# Reading a nanobody interface on Buchnera CyaY

A tryptophan on a β-strand is the most distinctive residue of this site on CyaY, an iron-sulfur cluster assembly protein from Buchnera. The binder was a nanobody, numbered here sequentially rather than by an antibody scheme. Every structure and binding outcome below was computed, and none was measured experimentally.

Target sequence: MKKKLNTKKENNNFYILVNDLFLKIEDNLNLYENEIDIDYEIQDYVMTITFSNKTLIIINKQEPLQQIWLATMQNGYHFDYKNNQWICNRSNKNFWEIFENACSIQSNKDLIFCKK

Starting nanobody: QVQLVESGGGSVQAGGSLRLSCAASGVIRGIFLAGWFRQAPGKQREFVAAIFEPLGKTYYADSVKGRFTITRDNAKNTMYLQMDSLKPEDTAVYYCNANIDTADGYLDAYWGQGTQVTVSS

Computed backbone of the complex, before any changes:
Amino acid sequence: MKKKLNTKKENNNFYILVNDLFLKIEDNLNLYENEIDIDYEIQDYVMTITFSNKTLIIINKQEPLQQIWLATMQNGYHFDYKNNQWICNRSNKNFWEIFENACSIQSNKDLIFCKK
Amino acid sequence: QVQLVESGGGSVQAGGSLRLSCAASGVIRGIFLAGWFRQAPGKQREFVAAIFEPLGKTYYADSVKGRFTITRDNAKNTMYLQMDSLKPEDTAVYYCNANIDTADGYLDAYWGQGTQVTVSS
Repeated sequence: MKKKLNTKKENNNFYILVNDLFLKIEDNLNLYENEIDIDYEIQDYVMTITFSNKTLIIINKQEPLQQIWLATMQNGYHFDYKNNQWICNRSNKNFWEIFENACSIQSNKDLIFCKK
Repeated sequence: QVQLVESGGGSVQAGGSLRLSCAASGVIRGIFLAGWFRQAPGKQREFVAAIFEPLGKTYYADSVKGRFTITRDNAKNTMYLQMDSLKPEDTAVYYCNANIDTADGYLDAYWGQGTQVTVSS
């Protein structure tokens, strides 16, 4: 039996949290715009980041699951929002730990993101 | 136990065509981002093409754009790389890669073992 407990309120909170995450990602990428050749676009809550070597990172919301999905050249990840953080459901690592590392590998630069 | 199995590699003359296949075996709920990489002897592995399944959006390295086409058959959990107008510099081992949403509810990356493509001048 499918039960949509608090779906309306949870959906509003989820979209606020996803929007906040996407804004923070943009802020960090923009800080590096003069150091690395990165393009990104956001369409319908899908962010696509293209690095100079043409590899990709894709971040996508998954509303029915209340998750953020991340695809990198190294792996894929599901994140749940817990304790004011996006947490990988398999490794329990924070989103920024994983995302920062993936961006560093794919840009071949040691990137440190400060606006988390 | 999800596995990716490549097929379709081989030898062709320059200007020829090959079609690579990558089939996902096992119980999966879907493929999120899938694509192809290649590695020539003595070189680093490089990106070739990818497809983002939820939107059907495709991406290509500049060196293959217009010559290679990535597609997918959702019913067979298989993706294809059609390679036309092949050049000697396309010679490499081609690897498929996919981020797969497994039945256990995890998104993981999988790699095939590779298939050789050889293009003679």

In the starting model, that tryptophan, W69, met binder residues F32, D101 and L107. The binder's CDR2 covered target V46, T48 and I58, while CDR3 ran along N75 to H78 and reached the loop carrying N89 and R90. Each trial edited the best design so far.

## 1. N99L

For the binder carrying N99L in CDR3, predicted association was disfavored relative to the starting design. Asparagine had hydrogen-bonded to the backbone of target G76, which a leucine side chain cannot do. The variant had no reliable docked structure, so that explanation remained an inference.

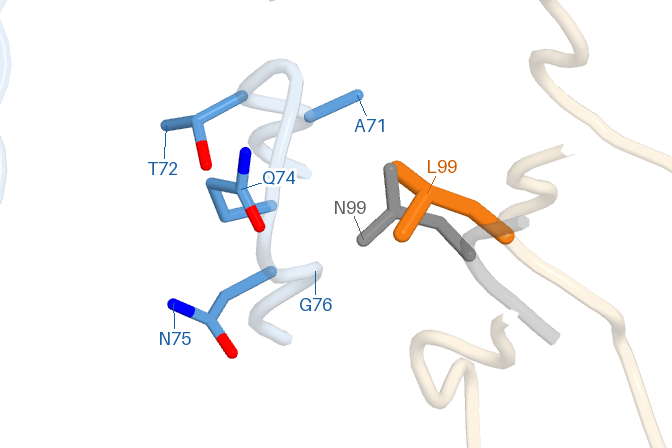
N99L beside target A71, T72, N75 and G76, with the old side chain gray, the new one orange and target residues blue. Each close-up shows one of several predicted models, with close polar atoms joined by dashes; the description keeps to bonds found in a majority of the models.

## 2. G105A

Predicted binding under G105A in CDR3 was greatly impaired. The glycine backbone had hydrogen-bonded to target H78 and N89, and the alanine variant could not be placed with confidence. Even a methyl group may crowd this spot or restrict the loop's shape.

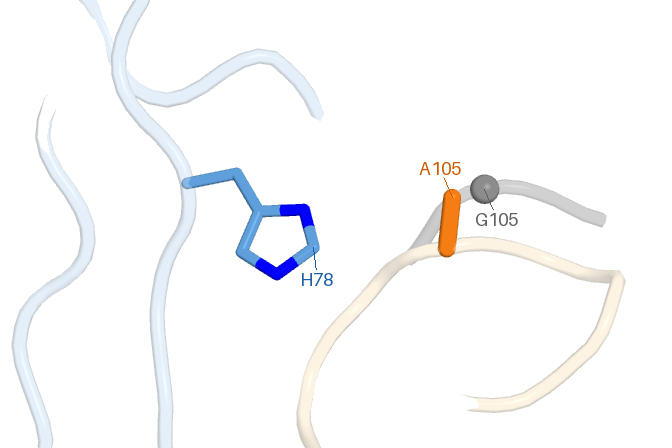
G105A near target H78.

## 3. F32N

Relative to the starting design, F32N in CDR1 probably bound worse, according to the prediction. Phenylalanine had rested against target N60, W69 and A71. The variant's placement was uncertain, but a small amide would plausibly cover this patch less well than a ring.

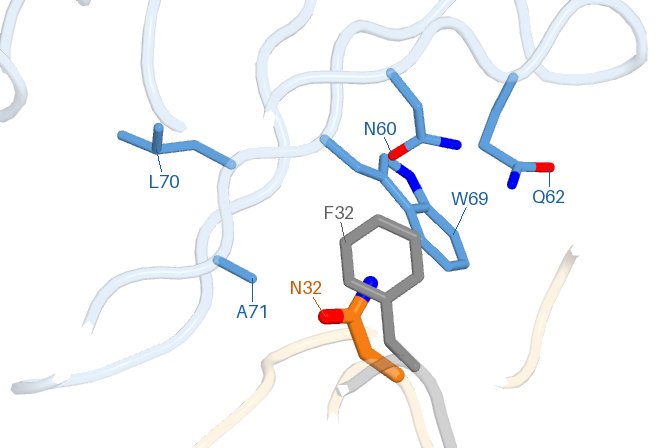
F32N with target N60, W69 and A71.

## 4. A109S

With A109S in CDR3, computed association was disfavored. Alanine had touched target N75 and hydrogen-bonded to it through the backbone. Serine could in principle keep that bond, yet no dependable binding mode emerged. A polar hydroxyl may suit this spot poorly.

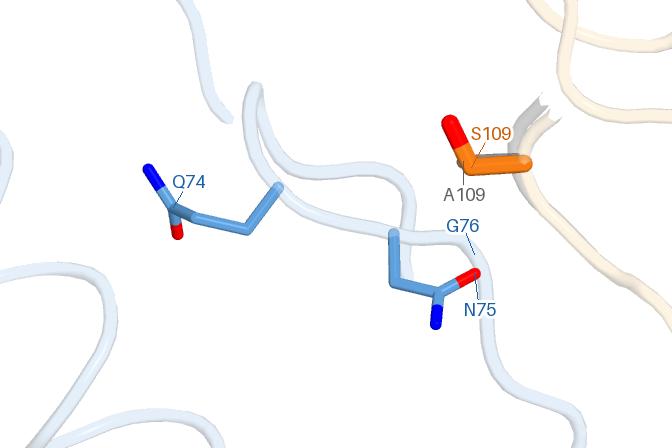
A109S beside target Q74, N75 and G76.

## 5. F32Y

Predicted binding under F32Y was improved, and the edit was carried forward. Tyrosine kept the CDR1 ring against target N60, W69 and A71 and added hydrogen bonds to N60 and the backbone of W69. Its hydroxyl probably satisfied polar groups at the edge of the patch.

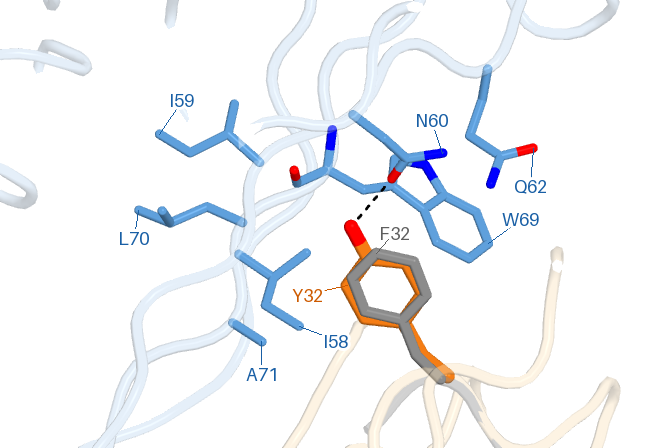
F32Y with target N60, W69 and A71.

## 6. N99H

Relative to the best design so far, now carrying Y32, N99H was predicted to bind far worse. It replaced the CDR3 asparagine that bonded to the backbone of target G76, and no trustworthy arrangement resulted. Histidine can also form hydrogen bonds, but its ring may not have fitted this version of the loop.

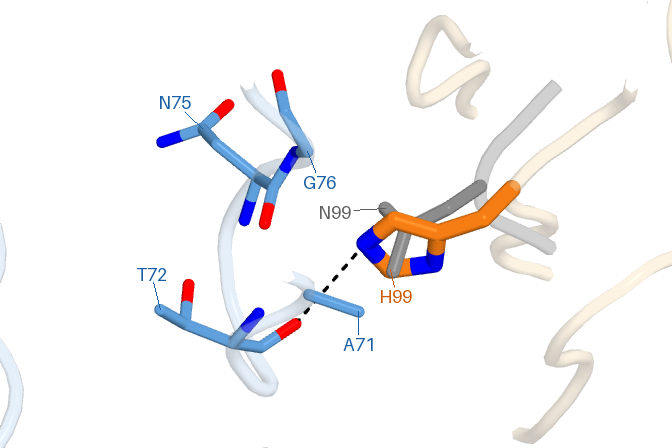
N99H with target A71, T72, N75 and G76.

## 7. G105P

For the binder carrying G105P, computed association was strongly disfavored. Glycine's backbone bonds to target H78 and N89 gave way to an unresolved interface. Proline lacks a backbone NH, but since alanine also fared badly, the likelier shared cause was a need for glycine's smallness or flexibility.

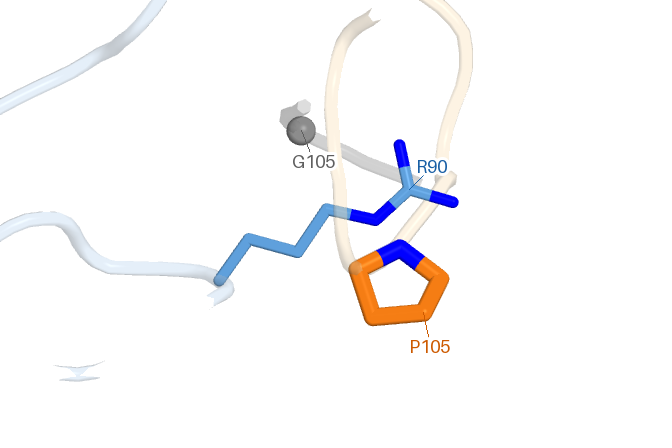
G105P laid onto the earlier design's pose, near target R90.

## 8. A109L

Predicted binding under A109L was improved, so it joined F32Y. Leucine kept alanine's contact and backbone bond with target N75 and also reached M73, a natural partner for a hydrocarbon side chain.

The surroundings shifted too. Binder W111 met M73, and L107 formed a backbone-to-backbone bond with target G76. Binder N99 lost its bond to G76, while G105 and Y106 let go of target N89.

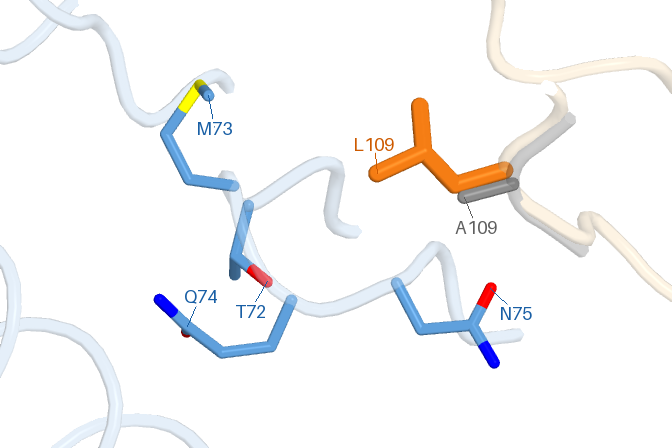
A109L with target M73, Q74 and N75.

## 9. Y106I

Relative to the best design so far, Y106I in CDR3 was predicted to bind far worse. Isoleucine touched target R90, as tyrosine had. Binder L107 lost W69, although N99 and G105 regained their bonds to G76 and N89, and L109 reached Q74. Branching near the backbone may have strained the loop, but these contacts did not explain so large a drop.

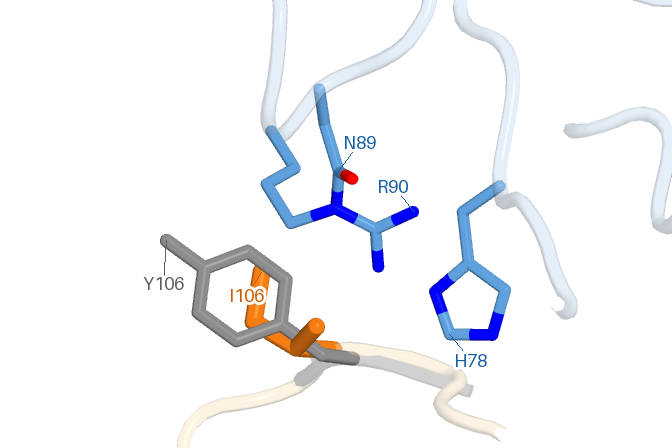
Y106I with target H78, N89 and R90.

## 10. D101V

With D101V in CDR3, computed association was disfavored. Valine lay against target W69, as aspartate had. Binder L33 lost A71 and Y59 lost I58, while F37 gained T55 and L109 gained Q74. This exchange offered no clear reason for the decline.

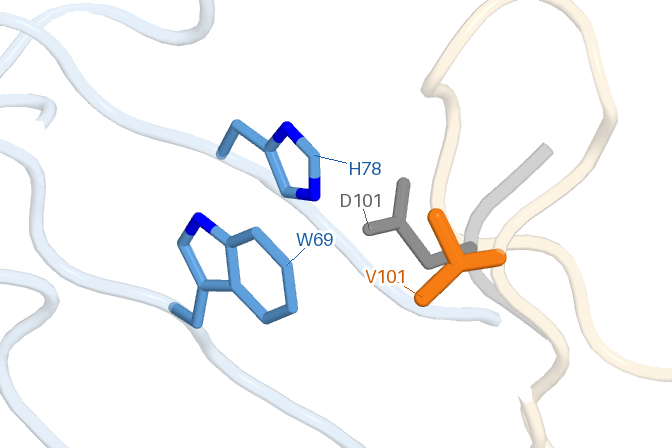
D101V beside target W69 and H78.

## 11. L107R

Predicted binding under L107R in CDR3 was greatly impaired. Leucine had nestled against target W69, G76 and H78, with its backbone bonded to that of G76. The arginine variant gave no credible complex, possibly because a long, charged side chain was hard to accommodate against those rings.

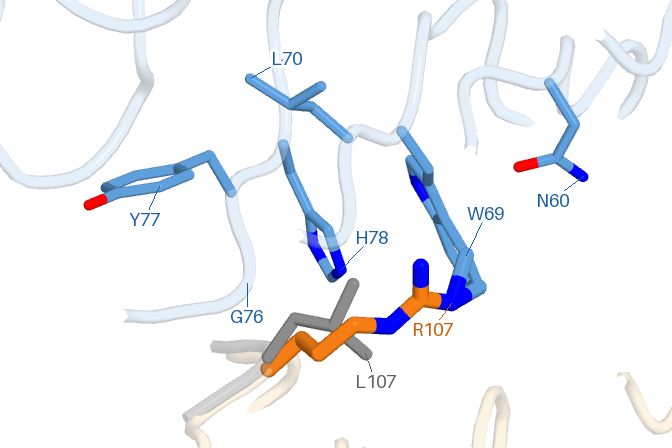
L107R with target W69, G76, Y77 and H78.

## 12. N99H

Relative to the best design so far, which now carried Y32 and L109, N99H probably bound better in the prediction and was kept. Asparagine had only grazed target A71, T72, N75 and G76. Histidine leaned on A71 and hydrogen-bonded to the backbones of T72 and N75. Binder G105 and Y106 recovered N89, and L107 touched Y77.

The same edit had fared far worse in trial 6, and the two backgrounds differed only by A109L. Leucine had apparently reseated the loop, leaving asparagine little to do and giving histidine a place.

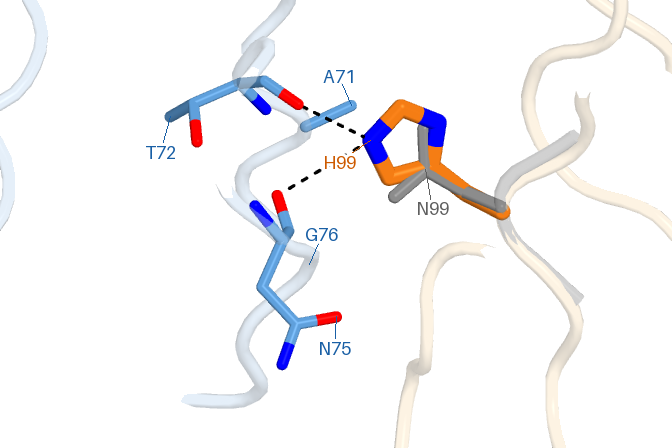
N99H with target A71, T72, N75 and G76.

## 13. Y32A

For the binder carrying Y32A, computed association was strongly disfavored. Tyrosine's packing against target N60, W69 and A71 vanished along with its hydrogen bonds, and alanine made no lasting contact. Binder Y59 also lost I58 and L107 lost its bond to G76, though L33 gained L56. As with F32N, the missing ring was the likely cause.

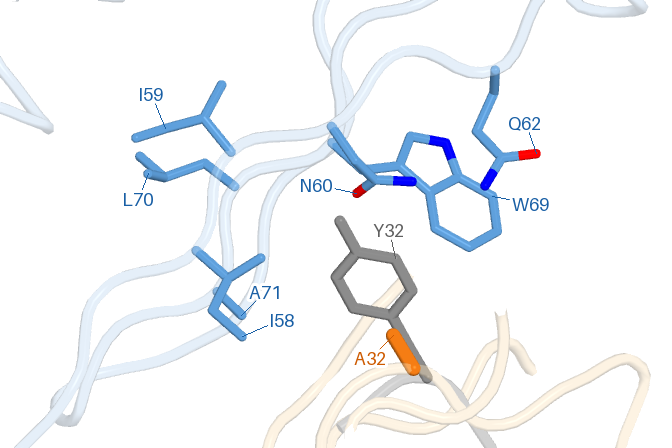
Y32A with target N60, W69 and A71.

## 14. Y106W

Predicted binding under Y106W was roughly preserved, and tyrosine stayed. Tryptophan covered target N89 and R90 as tyrosine had, so the larger ring seemed to add little. Binder D108 gained a hydrogen bond to N75, while G105 lost N89 and L107 lost Y77.

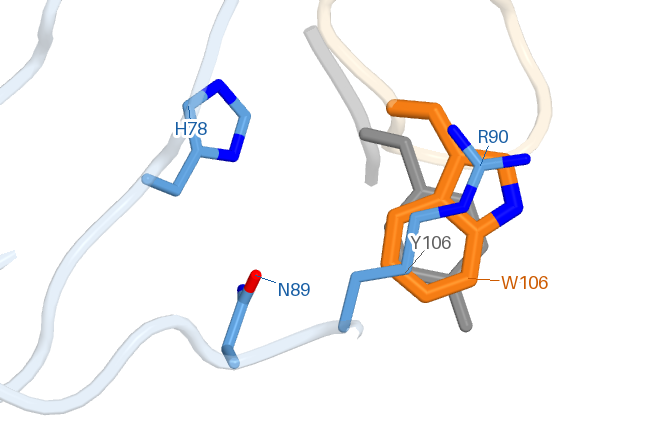
Y106W with target H78, N89 and R90.

## 15. G56D

Relative to the best design so far, G56D in CDR2 was predicted to bind about the same and was not adopted. Neither residue held a steady contact with the target, which probably explains why the added charge mattered little.

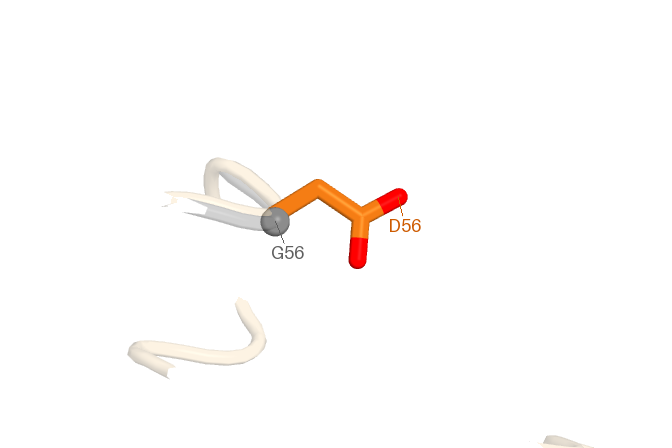
G56D, with no target residue close enough to be drawn.

## 16. D101I

With D101I, computed association was on par with the best design so far, so aspartate remained. Isoleucine kept the contact with target W69. The surrounding gains and losses matched those of D101V, and binder G105 also lost its bond to N89. Those shifts therefore could not by themselves explain valine's decline, which had occurred before H99 was present.

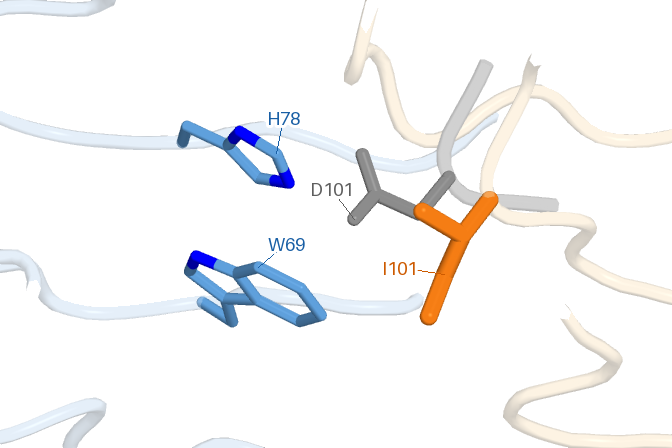
D101I beside target W69 and H78.

## 17. D101L

Predicted binding under D101L was about preserved, and the edit was left out. Leucine also touched target W69. Binder D108 gained a bond to N75, while L33 lost A71, Y59 lost I58 and G105 lost N89. A greasier side chain apparently offered no net advantage here.

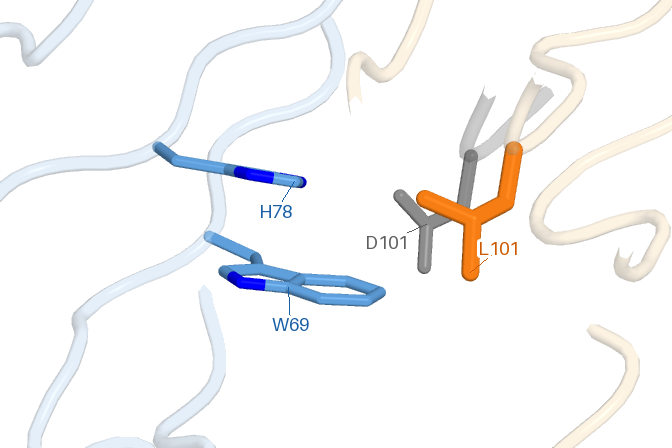
D101L beside target W69 and H78.

## 18. Y106R

Relative to the best design so far, Y106R probably bound the same in the prediction and was not kept. Arginine retained tyrosine's contact with target R90 despite their like charges, but lost N89. Binder D108 gained a bond to N75, while G105 lost N89, L107 lost Y77 and L109 lost its packing against N75. An aromatic ring thus seemed dispensable here, at least with H99 present.

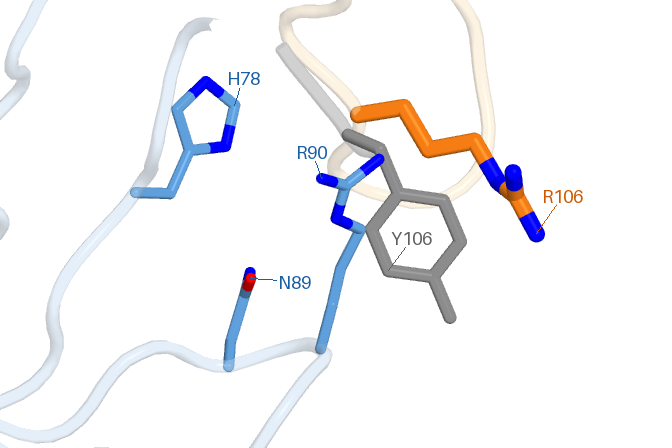
Y106R with target H78, N89 and R90.

## What this target wants

The overall best design combined F32Y, A109L and N99H. It was predicted to bind far better than the starting nanobody, with a confidently modelled interface.

Final nanobody: QVQLVESGGGSVQAGGSLRLSCAASGVIRGIYLAGWFRQAPGKQREFVAAIFEPLGKTYYADSVKGRFTITRDNAKNTMYLQMDSLKPEDTAVYYCNAHIDTADGYLDLYWGQGTQVTVSS

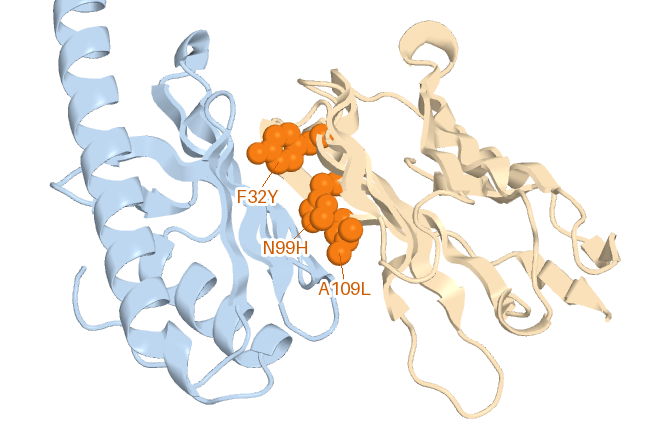
The whole final complex, with the target pale blue, the binder pale orange and side chains that differ from the start shown as orange spheres.

The predictions favored an aromatic ring at binder position 32 against target N60, W69 and A71, preferably tyrosine with its added hydrogen bonds. In CDR3 they favored glycine at 105 by H78 and N89, leucine at 107 against W69 and H78, and leucine at 109 reaching M73. Histidine at 99, bonding to the backbones of T72 and N75, was favored only once L109 was present.

Other modelled contacts went untested by edits. These included binder F52, L55 and Y59 over the strands bearing V46, T48 and I58, and salt bridges from binder K57 to target E41 and from binder D108 to target R90.

Positions 56, 101 and 106 tolerated some edits without predicted gain, although valine at 101 and isoleucine at 106 were disfavored in the background where they were tried. The predictions also argued against small side chains at 32, leucine at 99 in the starting loop, alanine or proline at 105, arginine at 107 and serine at 109.